# Editing a minibinder against an archaeal RNA 2',3'-cyclic phosphodiesterase

A helical phenylalanine, lying among small aliphatic residues and near a glutamate, marks the chosen site on this RNA 2',3'-cyclic phosphodiesterase from Methanomicrobiales. A 71-residue minibinder was edited against it, with each trial compared with the baseline, the best design up to that point. All structures and effects came from computational prediction, and none was measured.

Target sequence: MVRLFVAIDLPDEIREQFRDVQDGLRSSRARLTLVDQESMHITLKFIGEVSGSALSQITEILQTIEASPFSMEVGLIGTNSQRAPRVVWAEVDDPGQCRALAESIDSSLASLGFEPEKRKFRPHITIARVRQFHQSLFEALAGVASSCSGTIPVREFILKKSELTPDGPIYTDILHVSLRERS

Starting binder: SQLGKLTRRERKLFITLMDFATLYVDSKIRAEGPRTPAQRFQALWDFFKKYGGINLSERSFEIALAEYEAR

Backbone model:
Amino acid sequence: MVRLFVAIDLPDEIREQFRDVQDGLRSSRARLTLVDQESMHITLKFIGEVSGSALSQITEILQTIEASPFSMEVGLIGTNSQRAPRVVWAEVDDPGQCRALAESIDSSLASLGFEPEKRKFRPHITIARVRQFHQSLFEALAGVASSCSGTIPVREFILKKSELTPDGPIYTDILHVSLRERS
Amino acid sequence: SQLGKLTRRERKLFITLMDFATLYVDSKIRAEGPRTPAQRFQALWDFFKKYGGINLSERSFEIALAEYEAR
């Protein structure tokens, strides 16, 4: 069994900005697990655990997806929930092409029997996980909320394998699918 | 409206900061006791001045805060 997801990776210059965000978050008294910068990404679809034969079908169908390259903008730093924050993330301003790509991936995988996504697509970049909340987290968030900017060019998406280890998750790229201009 | 005069990015930042500020300021009731409305306003204004990154007078902030709280 292999645990899979589909994602967009980030440019190095965007990843570097999140180091400063993580440094700012360290002033909080909340206990946080910081996401390794090399592991930061935008998730398009969680697939979950699959068999080796399903992996082959997934890689084949993902290669049939057609979309033109596009760009998105880094937004504000915030949380998944104001009342019960469990994740600190960067929002991503999507003009609509990222949602369209995620929907195309979801539809293709649904044809293989994978459960369709029911929640509204909300692109984001996870920066830290909240292990123990403290109210000082909101002050730390205010200090970093507008500290990031920049363009995320999207020219491919990646099928990734996830393995949980005692030192955190390890991600491996299974397949890179290039987006291409259509003439 | 005062929120309407801000750019889209400034308005989103203001709302986000006030979400954090009200949760932070109001969470201190247990440690410091309840605040009068004037004390609460002063704490929110001090928070906004420190973290806001948006140029508002205190009067314009007061109006924007009232609009934020009415939504």

The binder's first helix initially spanned the site from the target's Leu76 to its Phe138 and Gln135, while the second helix met the target's Glu139 and Ala142. Below, edited residues are always the binder's.

## 1. Lys12→Tyr

Lys12→Tyr, in the first helix, was predicted to weaken binding and was dropped. Lysine had formed salt bridges with the target's Glu91 and Asp93. Tyrosine kept its packing against target Leu76 and hydrogen-bonded to Glu91, but a neutral hydroxyl probably suited this acidic patch less well.

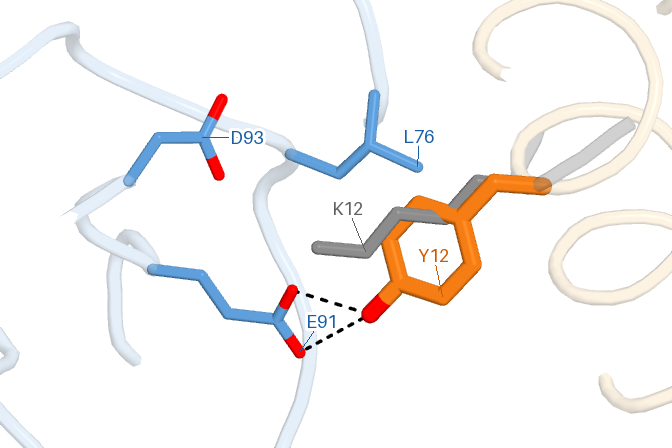
Lys12→Tyr near Leu76, Glu91 and Asp93, with the old side chain gray, the new one orange and target residues blue. Here and below, any dashes link polar atoms that lie close in one sampled model; the text goes by what most predictions agree on, which may be fewer bonds.

## 2. Lys12→Phe

With Lys12→Phe, the modelled interaction got much weaker, and lysine stayed. The variant could not be placed reliably on the target. Phenylalanine offers the acidic patch neither a charge nor a hydroxyl, which may explain why it fared worse than tyrosine.

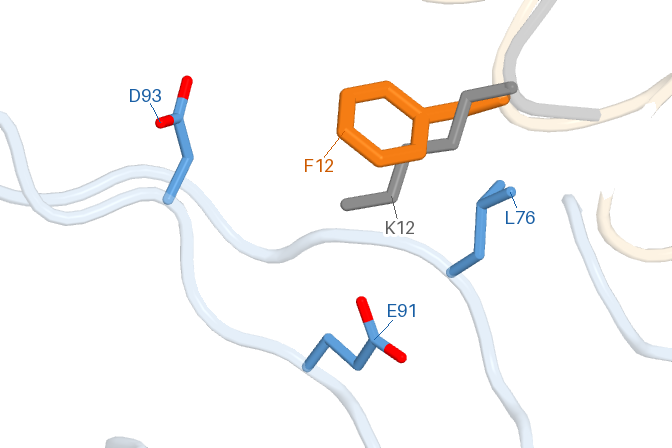
Lys12→Phe beside target Leu76, Glu91 and Asp93.

## 3. Phe20→Tyr, Ser27→Arg and Tyr51→Phe

Phe20→Tyr and Ser27→Arg in the first helix, with Tyr51→Phe in the second, were computed to be unfavorable and were discarded. Tyr20 still lay against the target's Phe138, Leu141 and Ala142 and added a hydrogen bond to its Ile77 backbone. Arg27 reached target Phe133 as well as Gln135. Phe51 lacked the hydroxyl that had bonded to target Glu139, a plausible cost that was not isolated.

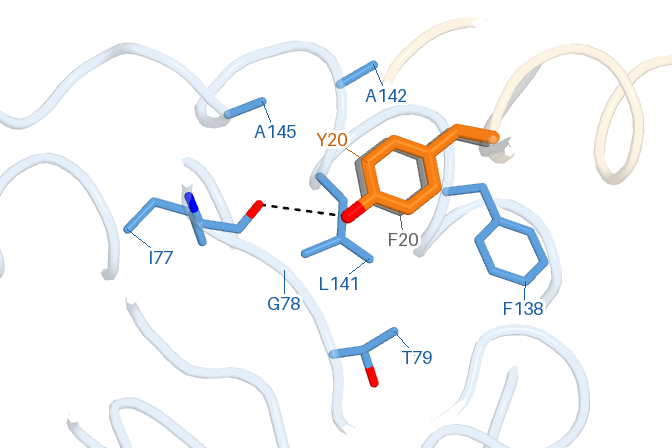
Phe20→Tyr among target Ile77, Phe138, Leu141 and Ala142.

## 4. Leu23→Gly

Leu23→Gly, in the first helix, was predicted to boost binding greatly and became the baseline. Leucine had rested against the target's Gln82 and Phe138, which glycine only grazed. Its neighbors gained contacts: binder Thr22 hydrogen-bonded to Gln82, Tyr24 met Phe138, and Ser27 met target Phe133.

Farther back along the helix, Lys12 lost target Leu76 and Glu91, and Leu13 drew away from target Ser146. Removing the side chain apparently let the helix settle into a better fit, outweighing those losses and glycine's usual cost to helix stability.

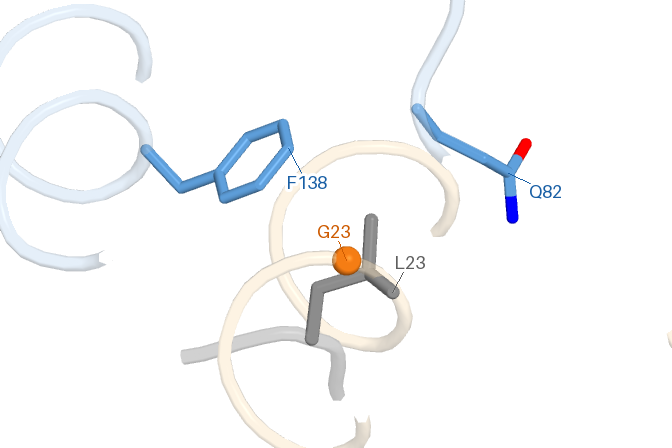
Leu23→Gly opposite target Gln82 and Phe138.

## 5. Asp19→Asn, Ser27→Ala and Asn55→His

The binder was predicted to bind more tightly with Asp19→Asn, Ser27→Ala and Asn55→His, and all three were carried forward. In the first helix, residue 19 stayed against target Gln82 and residue 27 against target Phe133. Loop residue 55 had no lasting contact in either form. Alanine favors helices and may suit an aromatic neighbor better than serine, but the unchanged contacts did not explain the gain.

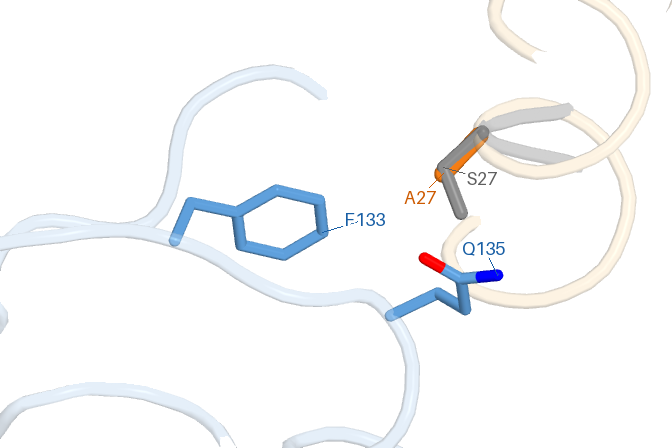
Ser27→Ala near target Phe133 and Gln135.

## 6. Met18→Leu, Thr22→Glu and Tyr68→Phe

Met18→Leu and Thr22→Glu in the first helix, with Tyr68→Phe in the third, were predicted to diminish binding and were not kept. Residue 18 made no persistent contact before or after. The hydroxyl-bearing Thr22 and Tyr68 had both hydrogen-bonded to target Gln82, and neither replacement did, suggesting that this glutamine benefits from well-placed polar partners.

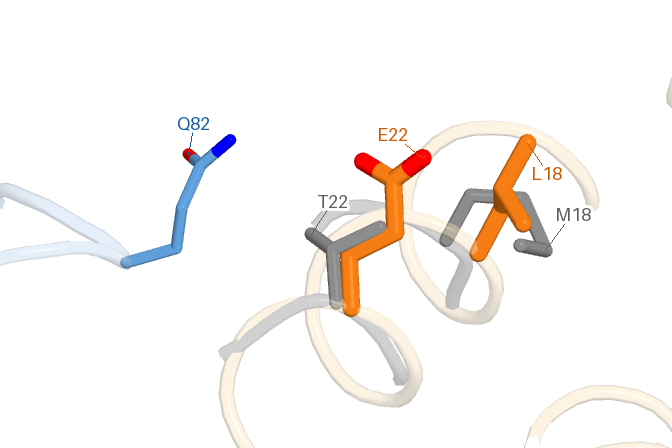
Thr22→Glu and Met18→Leu, with target Gln82.

## 7. Lys5→Leu

Lys5→Leu, in a loop near the N-terminus, left predicted binding about the same, and the baseline stood. Neither side chain engaged the target consistently.

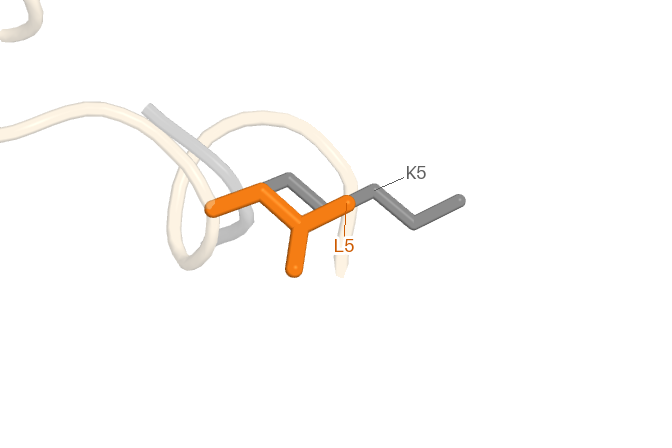
Lys5→Leu, with no target residue close enough to be drawn.

## 8. Phe20→Tyr, Tyr24→Gln and Arg30→His

The first-helix edits Phe20→Tyr, Tyr24→Gln and Arg30→His were computed to be strongly unfavorable and were rejected. Tyr20 lost touch with target Gly78. Gln24 exchanged the ring's packing on target Gln135, Phe138 and Glu139 for a hydrogen bond to Glu139. His30 lost arginine's hydrogen bond to the target's Arg83 backbone.

Binder Thr16, Thr22 and Ala27 also lost their contacts, while Arg9 and Lys12 gained some. The helix seemed to have shifted, reversing part of the rearrangement that followed Leu23→Gly.

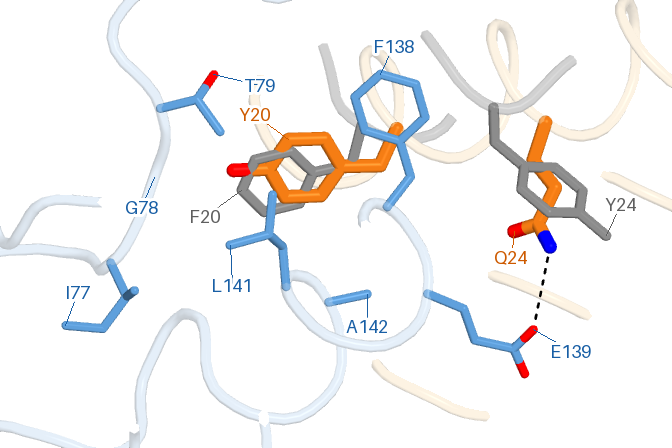
Phe20→Tyr and Tyr24→Gln near target Gly78, Phe138 and Glu139.

## 9. Gly23→Asp

Gly23→Asp was predicted to weaken binding sharply, so glycine remained. Aspartate pressed against target Phe138, while binder Thr22 lost its bond to Gln82 and Tyr24 lost Gln135 and Phe138. Because both greasy leucine and charged aspartate fared far worse than glycine, lack of room was the likeliest shared cause.

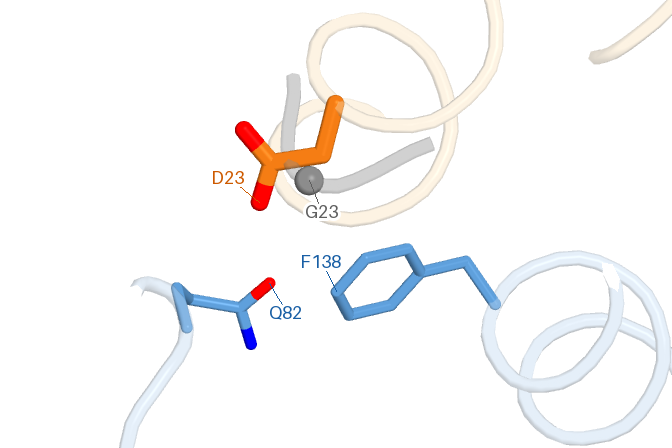
Gly23→Asp facing target Gln82 and Phe138.

## 10. Gly53→Arg

Gly53→Arg, in the loop after the second helix, made no clear difference to predicted binding and was not adopted. Glycine had no stable contact, whereas arginine hydrogen-bonded to the backbone of target Ala142 and Gly143. Such peripheral bonds may merely replace bonds to water.

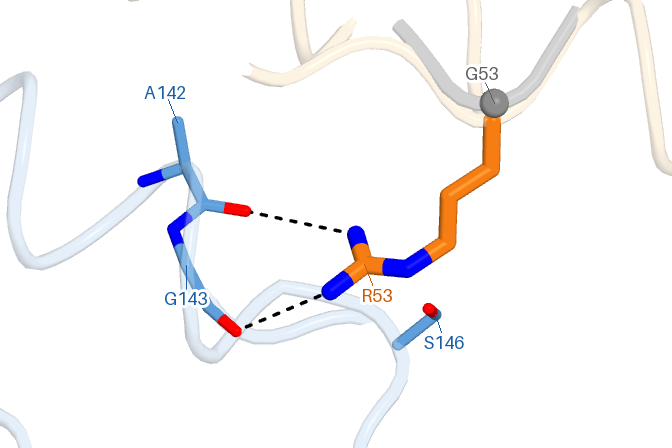
Gly53→Arg beside target Ala142, Gly143 and Ser146.

## 11. Ala27→Tyr

The modelled interaction became far weaker with Ala27→Tyr, and alanine was retained. Tyrosine touched target Gln135 in addition to Phe133, but binder Phe47 lost target Phe138 and Tyr68 lost its bond to Gln82. The bulky ring probably propped the binder away from the surface.

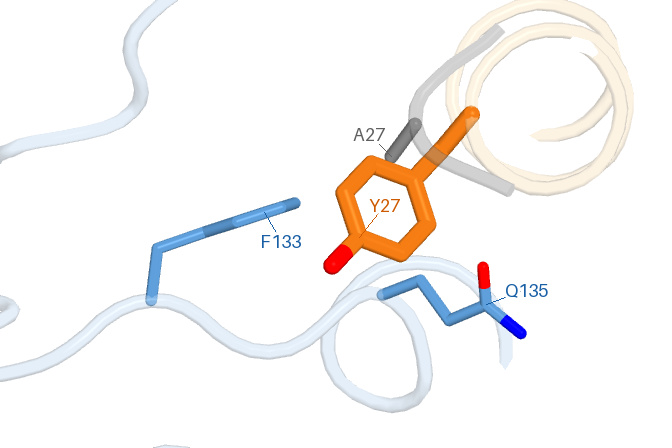
Ala27→Tyr against target Phe133 and Gln135.

## 12. Phe20→Leu

Phe20→Leu was computed to be roughly neutral, leaving the baseline unchanged. Leucine no longer reached target Gly78 but still covered Phe138, Leu141 and Ala142, and binder Arg8 gained a salt bridge with target Asp93. This patch appeared to accept a hydrophobic side chain without requiring a ring.

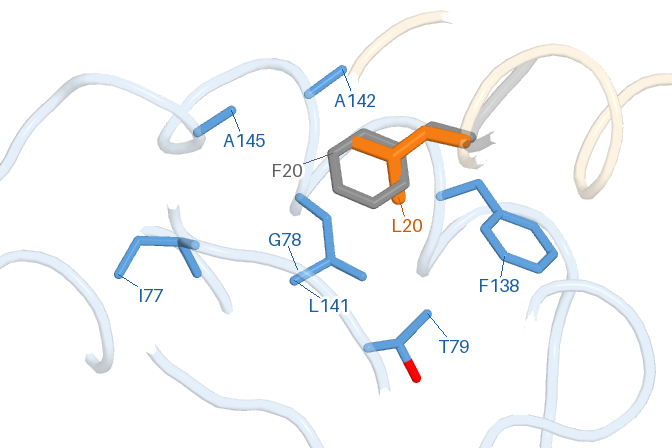
Phe20→Leu among target Gly78, Phe138, Leu141 and Ala142.

## 13. Lys50→Phe

Predicted binding hardly changed with Lys50→Phe, in the second helix, and the edit was set aside. The lysine's original salt bridge with target Glu139 had already faded to a marginal contact, so there was probably little to lose. Phenylalanine found no regular partner.

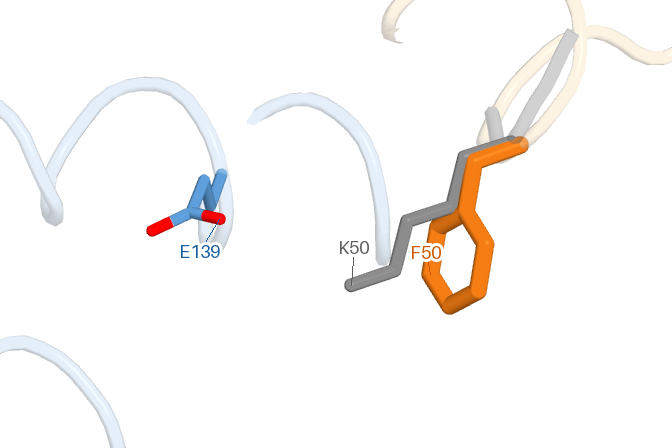
Lys50→Phe near target Glu139.

## 14. Phe20→Tyr, Tyr24→Ile and Arg30→Thr

Together, Phe20→Tyr, Tyr24→Ile and Arg30→Thr were predicted to diminish binding severely and were dropped. Tyr20 again missed target Gly78, Ile24 retained only Phe138, and Thr30 gave up the bond to target Arg83. As in trial 8, binder Thr16, Thr22 and Ala27 disengaged. Both trials altered the same three positions, so neither showed which mattered most.

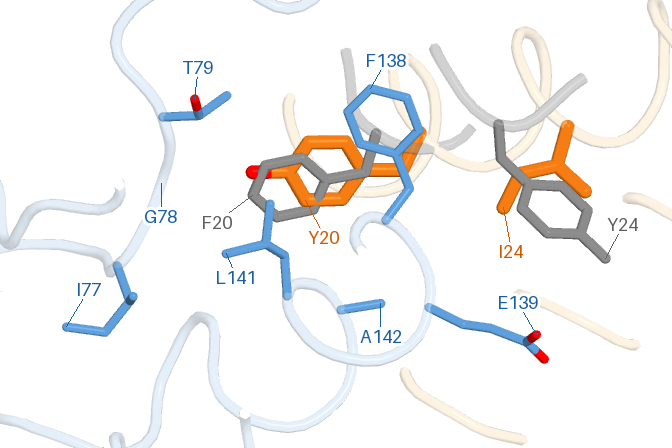
Phe20→Tyr and Tyr24→Ile near target Gly78, Phe138 and Glu139.

## 15. Phe20→Lys

Phe20→Lys was computed to be highly unfavorable and was discarded. No dependable bound arrangement emerged. Lysine would bring a charge into the nonpolar patch of target Phe138, Leu141 and Ala142, probably at a high cost in lost hydration.

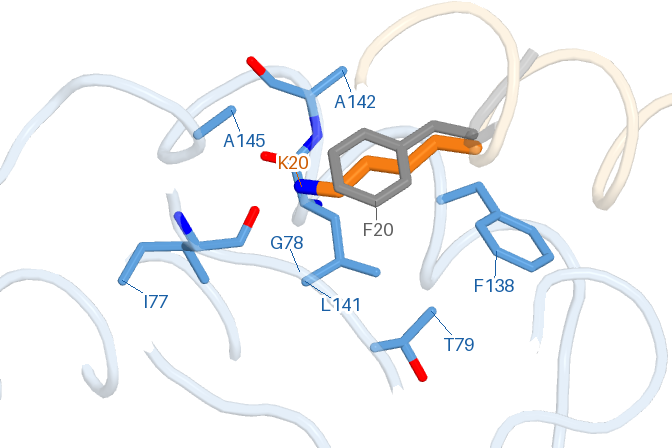
Phe20→Lys laid onto the earlier design's pose, near target Phe138, Leu141 and Ala142.

## 16. Leu13→Phe, Asn19→Ser and Phe20→Trp

With the first-helix edits Leu13→Phe, Asn19→Ser and Phe20→Trp, the binder was predicted to bind much more weakly, and the baseline held. Phe13 leaned on target Leu76, which leucine had only brushed. Ser19 stayed against Gln82, and Trp20 extended phenylalanine's footprint to target Ala145. However, binder Thr16 lost Leu76, Thr22 lost Gln82 and Ala27 lost Phe133, suggesting that added bulk displaced the helix.

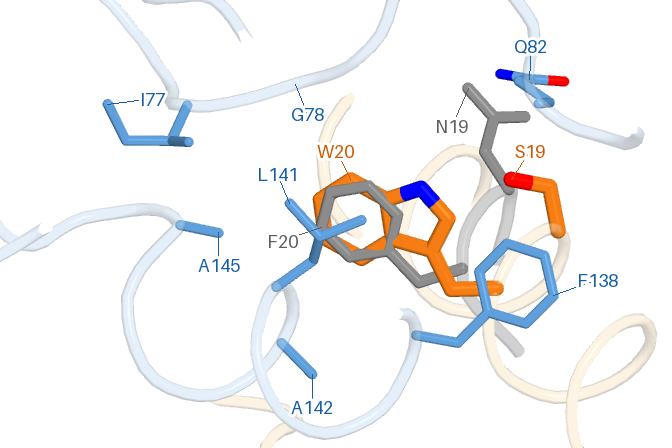
Phe20→Trp and Asn19→Ser near target Gln82, Phe138, Leu141 and Ala145.

## 17. Lys12→Arg, Thr22→Tyr and Phe47→Lys

Lys12→Arg and Thr22→Tyr in the first helix, with Phe47→Lys in the second, were predicted to weaken binding and were not kept. Arg12 preserved the salt bridge with target Asp93, but Tyr22 lost the bond to Gln82. Lys47 traded packing on target Phe138, Glu139 and Ala142 for a salt bridge with Glu139, which binder Lys50 also formed. The new charge pairs apparently did not make up for the losses.

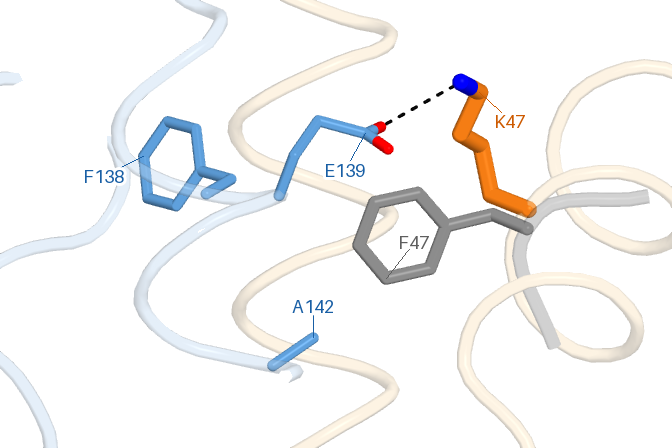
Phe47→Lys beside target Phe138, Glu139 and Ala142.

## The resulting design and the target's preferences

The best design came from trial 5 and carried Asp19→Asn, Leu23→Gly, Ser27→Ala and Asn55→His. It was predicted to bind far more tightly than the starting binder, with a confidently modelled interface.

Final binder: SQLGKLTRRERKLFITLMNFATGYVDAKIRAEGPRTPAQRFQALWDFFKKYGGIHLSERSFEIALAEYEAR

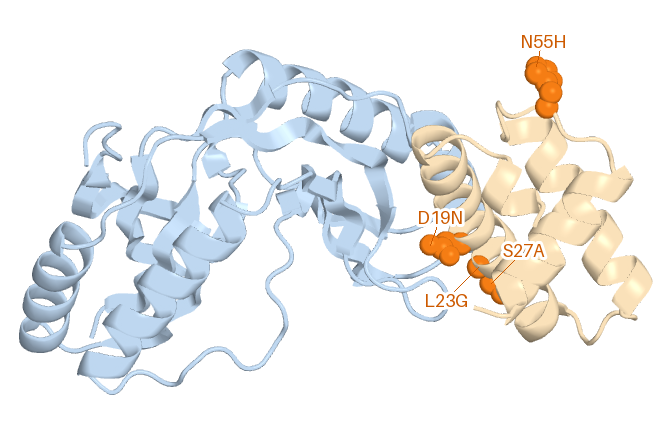
The final complex, with the target pale blue, the binder pale orange and side chains that differ from the start as orange spheres.

The predictions favored a closely seated first helix, with glycine at binder position 23 and a small residue at 27, facing target Phe133. Position 20 needed a hydrophobic side chain, phenylalanine or leucine, over target Phe138, Leu141 and Ala142. At position 12, lysine beside target Asp93 was preferred to aromatic rings.

Evidence from combined edits was less direct. It favored keeping binder Tyr24 and Phe47 around target Phe138, along with the hydrogen bonds from Thr22 and Tyr68 to target Gln82, Tyr51 to Glu139, and Arg30 to the Arg83 backbone. The substitutions tried at positions 5, 50 and 53 mattered little.

The models argued most clearly against a charge at position 20 and against bulk at 23 or 27, where an edited residue could gain contacts while its neighbors lost theirs.